The target is a DUF1876 domain-containing protein with the sequence: MNDETTNTPTRTKTWTLRVDLFEEGDVTKVHAVLDTGDNRLESRTEAHRNPHDPPAPEIGDEYAAGRALVDLGHQLLRFGTADAAANEPPLQG

The starting design is a 67-residue minibinder with the sequence: MNMPPAEVKGAFEIVMPAIKASIESIEKGGLGSDELLKALKETLKQLSELKKKVEKKIAEERAAAAN

Predicted starting complex, target first:
Amino acid sequence: MNDETTNTPTRTKTWTLRVDLFEEGDVTKVHAVLDTGDNRLESRTEAHRNPHDPPAPEIGDEYAAGRALVDLGHQLLRFGTADAAANEPPLQG
Amino acid sequence: MNMPPAEVKGAFEIVMPAIKASIESIEKGGLGSDELLKALKETLKQLSELKKKVEKKIAEERAAAAN
């Protein structure tokens, strides 16, 4: 039995960012989900197209998705800031 | 919710490119608001700065463990 090259079983973690867009008339709704396995961050946004503007659904898509990404970014900043700001004794301490 | 530093770094590596792509799309298309573009850029800057702090903390902990 030659086990010198035997690998430890691989743990697979999949991190996903999914952005669903729902276009309903002059409204684009966005549901953005960042799933890291142990944590799930969500944002729901909407954008309303001015009915006097030319029909360009990409405008609503970009606006709502952009705001959802800002919101997810702010949530990550809160998680990262809380972790960095945790002033526990040093590990060797 | 707290995330381990490696998980936070991984999350940045997924979200930051998406924010960059959104900035590029808005700038190319000229379709978004200046306020949104500013918010995206500021958020990206803050995430980049925090990512550097997290990477430094990981490196410091790794060095301390090696001693």

The site spans a helix of the target and the neighboring strands and loops. Target residues W15, L17, L34, L69, V70, L76, L77 and F79 form a nonpolar surface, and G66, G73 and G80 leave shallow spots along the helix. Polar groups, including T36, N39, E62, R67 and H74, lie around them. The binder lays two helices across this site. All structures and outcomes described here are computed predictions, and none has been measured in the laboratory.

The first candidate carries the binder substitution I26N and is predicted to perform on par with the starting design. I26, in helix 1, only grazes target E62, and asparagine does the same, so there is little packing to lose. Binder K57 also loses its salt bridge and hydrogen bond to target D83, without evident cost. The starting design is kept.

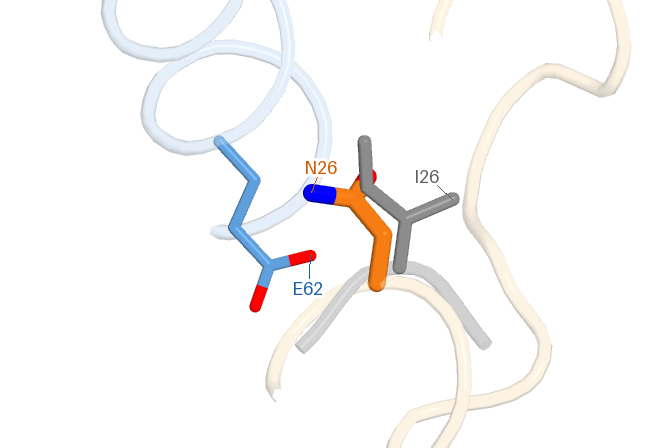
I26N is shown beside target E62, with the old side chain in gray, the new one in orange and the target residue in blue. Each close-up shows one of several predicted models, with close polar atoms joined by dashes; the text counts only contacts that most of the models share.

The modelled interaction between the target and the G10Q variant suffers. Glycine in helix 1 hardly reaches target W15, whereas glutamine rests against it. Nearby contacts also shift: binder M3 replaces E7 in packing against target T36, E7 gains a salt bridge to target K13, and K57 loses its bonds to target D83. The larger side chain may disturb the local fit, and it is not retained.

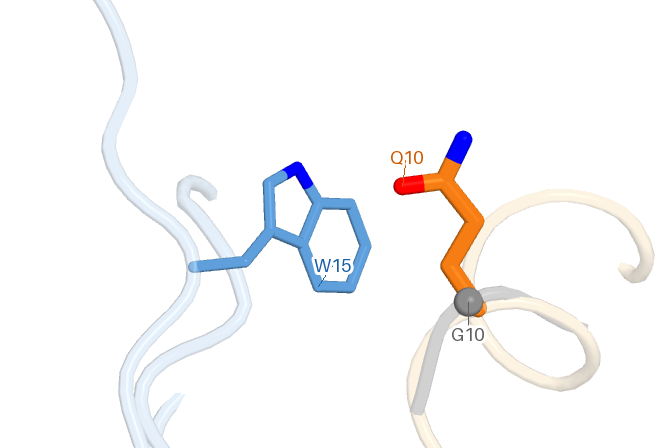
G10Q is shown with target W15.

Where A59E is made, the binder's predicted affinity is preserved. Neither alanine nor glutamate at this helix 2 position makes lasting contact with the target, which probably explains the tolerance. Binder L31 gains some packing against target E62, but the starting design remains the best so far.

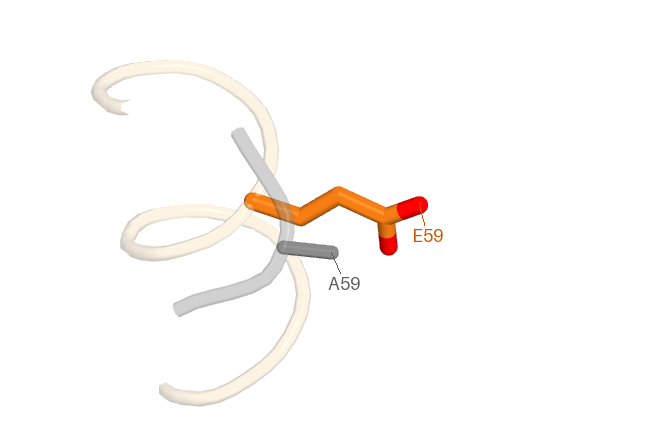
A59E is shown with no target residue near enough to draw.

In the I14M/T43H variant, the binder's hold on the target is predicted to be far weaker. I14 in helix 1 had nestled among target W15, L17 and L34, while T43 in helix 2 lay over target G73 and hydrogen-bonded to H74. The variant cannot be placed reliably, so its contacts are unknown. Flexible methionine may fit the nonpolar patch poorly, or the histidine ring may crowd the target helix, but the two effects cannot be separated. Both substitutions are dropped.

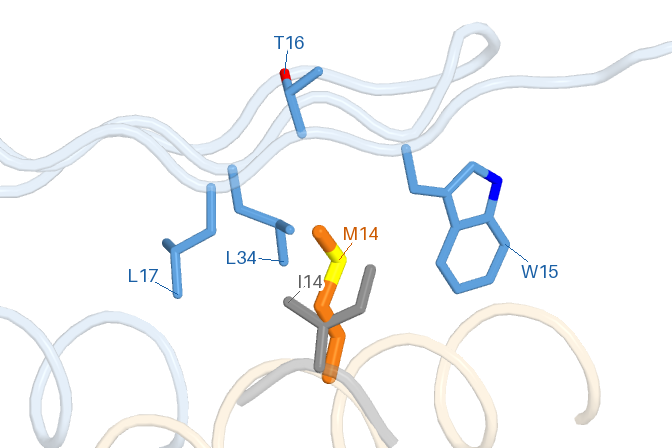
I14M is shown with target W15, T16, L17 and L34.

Against the target, the M1S variant is predicted to perform better than the starting design. Methionine in the N-terminal loop leans on target N39 and F79, whereas serine only brushes these residues and D38. A small polar residue may suit the exposed chain end, although the contacts do not explain the gain. This candidate becomes the best design so far.

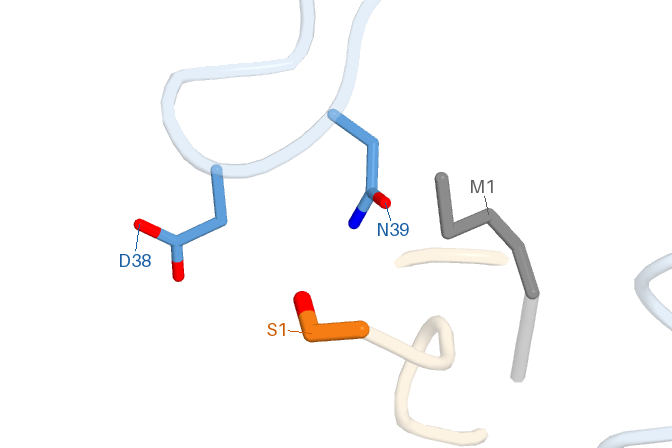
M1S is shown near target D38 and N39, with the old binder laid onto the new pose.

The computed interaction between the target and the S25N variant is essentially unaffected. Serine in helix 1 donates a hydrogen bond to target E62, while asparagine makes only glancing contact. The bond appears to be worth little, perhaps because water competes for it. Serine stays.

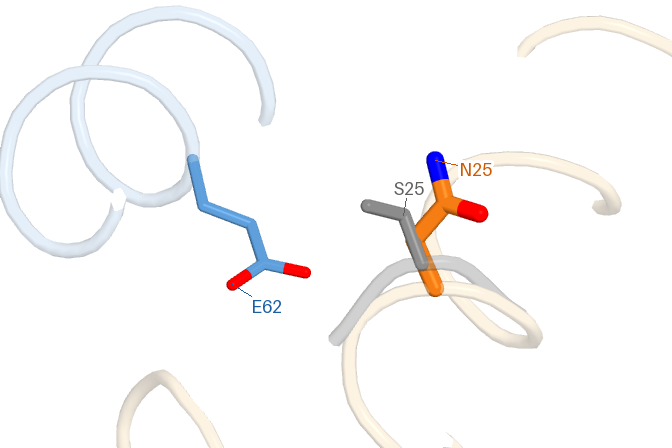
S25N is shown with target E62.

With L31D, the expected affinity holds steady. Leucine in the loop between the binder's helices lies against target I59 and E62. Aspartate keeps neither contact, and binder S33 also stops packing against target Y63. These peripheral contacts seem dispensable, but their removal brings no advantage and L31 is kept.

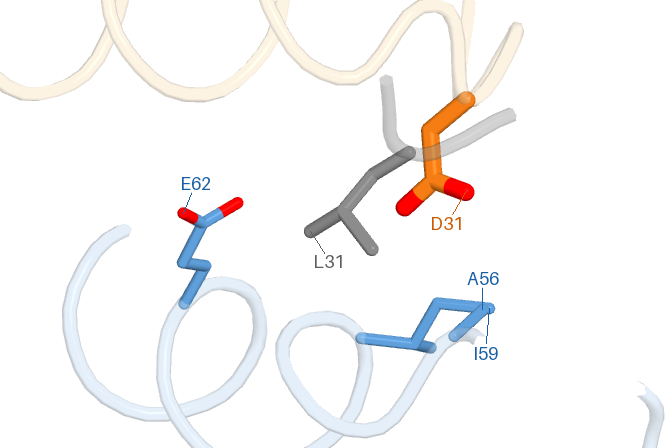
L31D is shown with target A56, I59 and E62.

In the S1M/I19K variant, the modelled hold on the target is far weaker. Beforehand, S1 lightly touches target D38, N39 and F79, and I19 in helix 1 just reaches target L69; afterward, no dependable binding arrangement emerges. Because S1M merely restores the starting design, which has a defined interface, the severity of the loss points to I19K. Lysine probably brings a charge into nonpolar surroundings or upsets the packing of the binder's own helices. Neither substitution is carried forward.

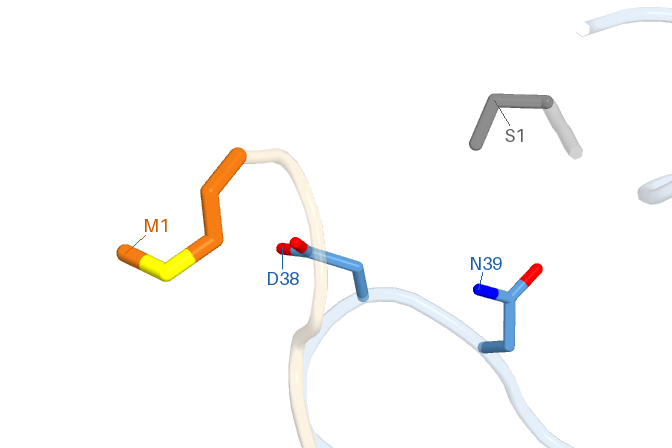
S1M is shown near target D38 and N39, with the variant laid onto the earlier design's pose.

Against the target, the M3Y/E7K variant is predicted to perform far worse than the best design so far. M3 in the N-terminal loop had rested on target N39 and F79. E7 in helix 1 had packed against target W15 and T36 and hydrogen-bonded to T36 and N39. Lysine might seem a better neighbor for the target's acidic D38, but its charged side chain cannot accept hydrogen bonds, and tyrosine is bulkier and stiffer than methionine. The variant's placement is too uncertain to show which change matters, and both are discarded.

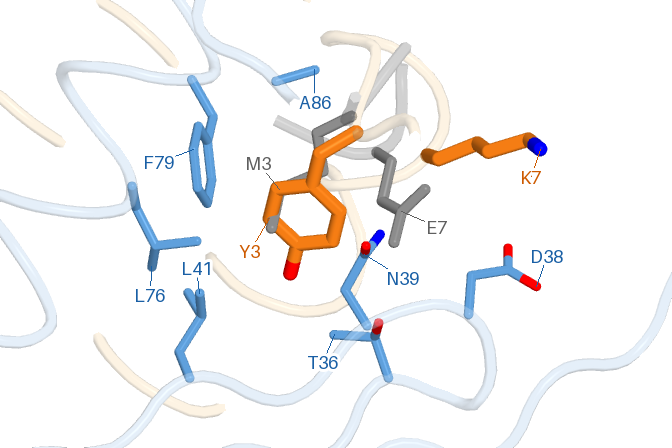
M3Y/E7K is shown with target residues including T36, D38, N39, L41 and F79.

The predicted interaction between the target and the P5T variant suffers. Proline near the start of helix 1 skims target D83, and threonine makes no persistent contact. So slight a contact hardly explains the loss; proline's rigid ring may instead help set the path of the adjoining loop. P5 is retained.

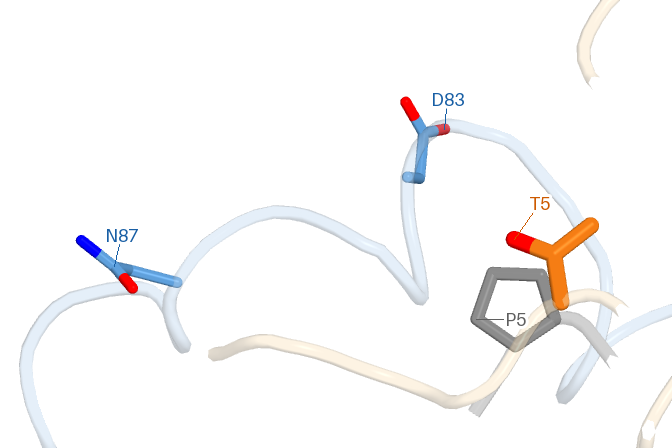
P5T is shown with target D83 and N87.

Where T43W is made, the computed affinity falls steeply. Threonine in helix 2 sits directly over target G73, where the absence of a side chain lets the helices approach closely. The tryptophan variant finds no reliable position, plausibly because its ring system cannot fit that gap. This reading also agrees with I14M/T43H, and threonine stays.

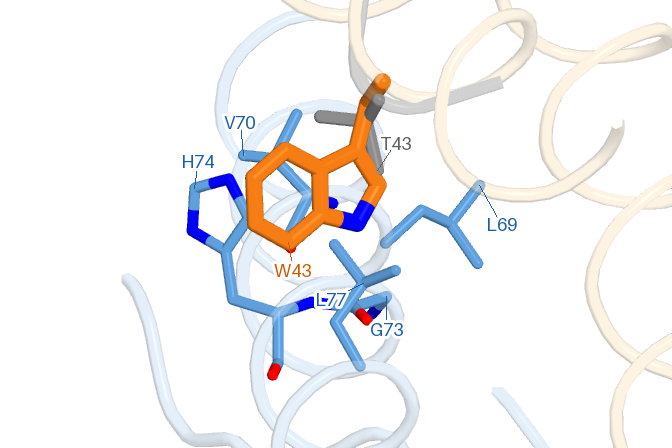
T43W is shown with target L69, V70, G73, H74 and L77, with the variant laid onto the earlier design's pose.

In the F12I variant, the binder's predicted hold on the target is stronger. Phenylalanine in helix 1 presses against target L76, which isoleucine only grazes. Direct contact therefore does not account for the gain, though the smaller nonpolar side chain may let its neighbors settle more comfortably. F12I joins M1S in the best design so far.

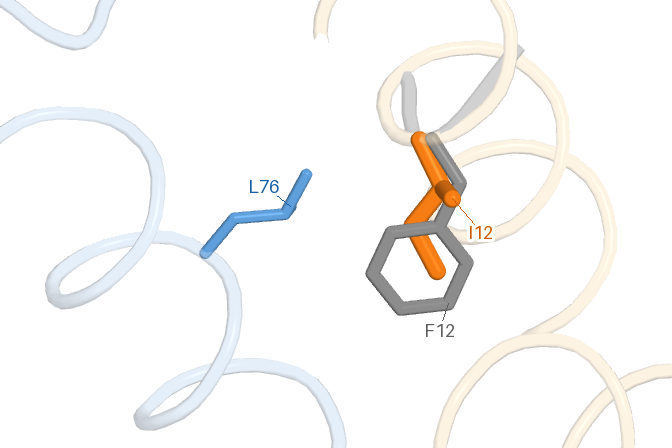
F12I is shown with target L76.

Against the target, the A39D variant is expected to perform on par with the best design so far. Aspartate in helix 2 keeps alanine's packing against target V70 and adds a salt bridge to R67. The cost of drawing charged groups partly out of water may offset their attraction. This candidate is not adopted.

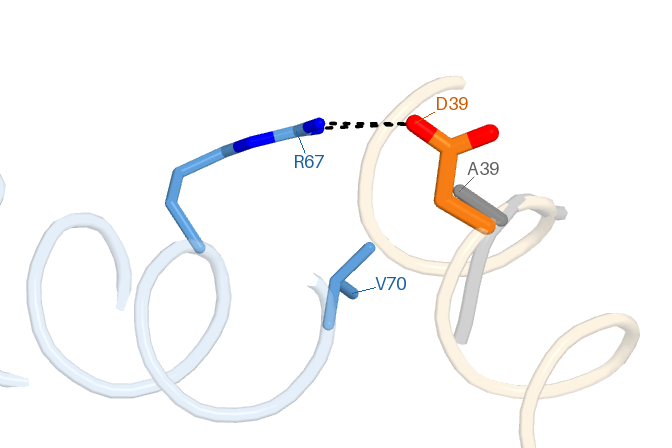
A39D is shown with target R67 and V70.

The modelled interaction between the target and the S33L/A39D variant benefits. Serine in the connecting loop scarcely meets target Y63, whereas leucine packs against it, and binder L31 gains contact with target E62. D39 again pairs with target R67 and rests on V70. Since A39D alone is neutral, the gain probably comes from leucine covering the aromatic side chain, although the two substitutions could cooperate. Both are carried forward.

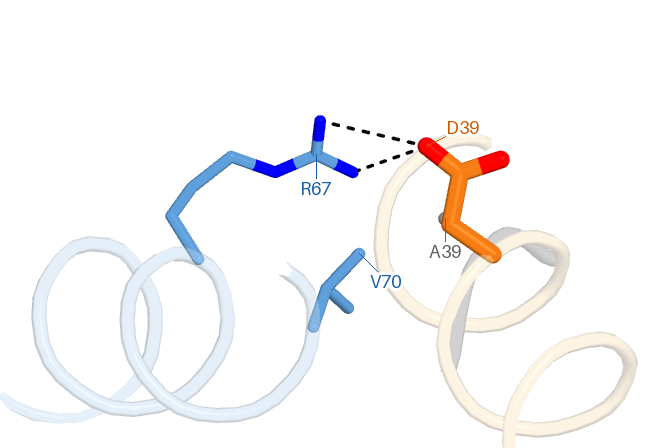
The A39D substitution of S33L/A39D is shown with target R67 and V70.

With A18V, the predicted affinity is preserved. Alanine in helix 1 contacts target L69, and valine reaches L17 as well. There appears to be room for a slightly larger nonpolar group but no reward for it, so alanine remains.

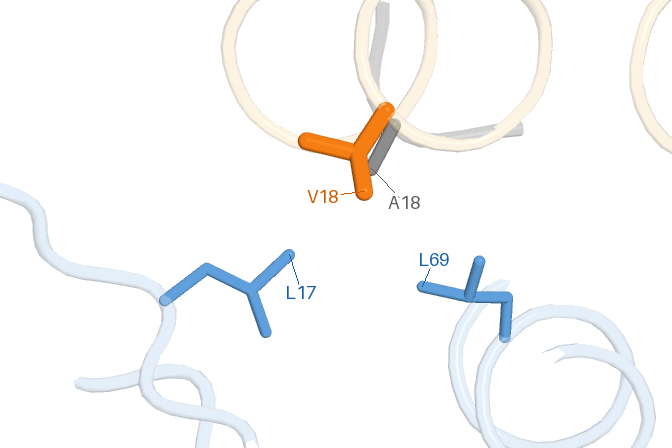
A18V is shown with target L17 and L69.

In the D39S variant, the computed hold on the target is about the same. Serine still lies against target V70 but gives up the salt bridge to R67. This supports the inference that the bridge adds little and that L33 supplies the earlier gain. The best design so far keeps D39.

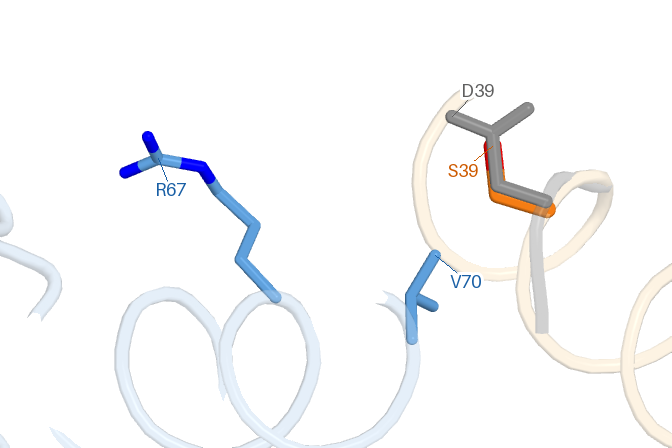
D39S is shown with target R67 and V70.

Against the target, the K57E variant is predicted to match the best design so far. In that design, the lysine in helix 2 only brushes target N87 and E88, and glutamate makes no sustained contact. Charge seems to matter little at this edge of the site, and lysine is kept.

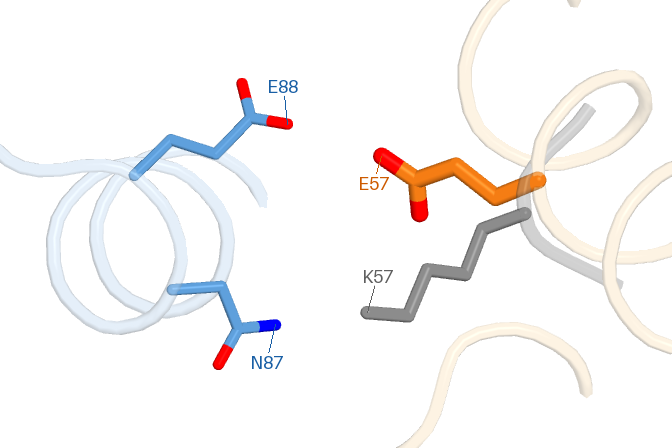
K57E is shown with target N87 and E88.

The expected interaction between the target and the N2R variant is largely unaffected. Asparagine in the N-terminal loop makes passing contact with target N39 and F79, while arginine forms a backbone hydrogen bond to N39. Such a bond may be worth little near a mobile chain end. N2 stays.

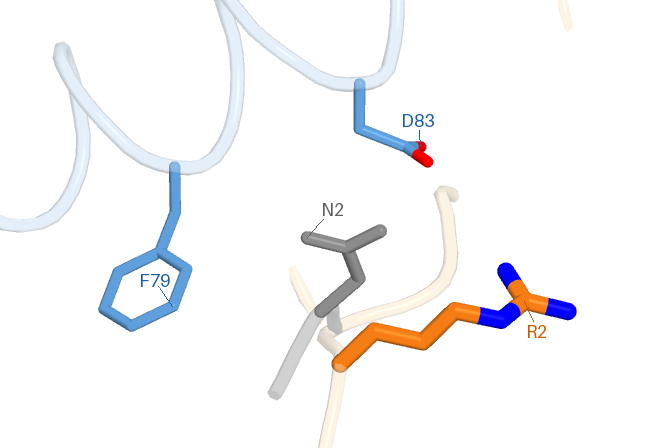
N2R is shown with target F79 and D83.

Where K52Y/K57H is made, the modelled affinity is preserved. Both positions are in helix 2. Position 52 has no stable target contact as either lysine or tyrosine, and histidine at 57 loses only the faint contacts with target N87 and E88. Both appear to lie outside the working interface, and neither substitution is adopted.

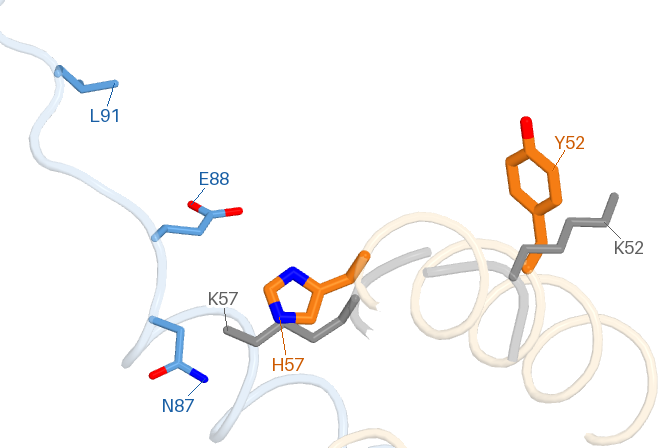
K52Y/K57H is shown with target N87, E88 and L91.

The best design overall carries M1S/F12I/S33L/A39D. It is predicted to perform far better than the starting design, and its interface is modelled with confidence.

Its sequence is: SNMPPAEVKGAIEIVMPAIKASIESIEKGGLGLDELLKDLKETLKQLSELKKKVEKKIAEERAAAAN

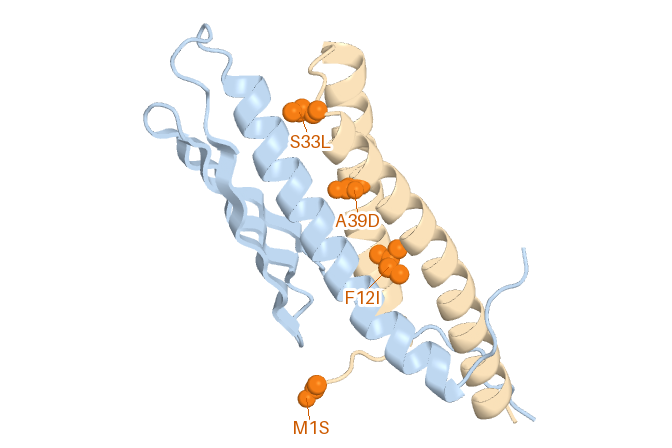
The whole final complex is shown with the target in pale blue, the binder in pale orange and the side chains that differ from the start as orange spheres.

For this target, the predictions favor a closely fitting, mostly aliphatic binder face. In helix 1, A11, I14, V15 and A18 cover target W15, L17, L34, L69 and L76. In helix 2, L36, L40, L47 and L50 follow the target helix from Y63 to G80, with the small polar T43 over target G73 and hydrogen-bonded to H74. At one end, binder M3 lies against target L41, L76 and F79, and E7 hydrogen-bonds to target T36 and N39. At the other, a nonpolar residue at binder position 33 covers target Y63. Many of these positions are never varied alone, so their roles are inferred largely from contacts.

Within the binder, the predictions also prefer serine to methionine at position 1, isoleucine to phenylalanine at 12, proline to threonine at 5 and glycine to glutamine at 10. They disfavor bulk at 43, the paired changes I14M/T43H and M3Y/E7K, and probably a positive charge at 19. Positions 2, 18, 25, 26, 31, 39, 52, 57 and 59 tolerate the substitutions tried, which suggests that a snug nonpolar fit matters more here than extra hydrogen bonds or salt bridges around the rim.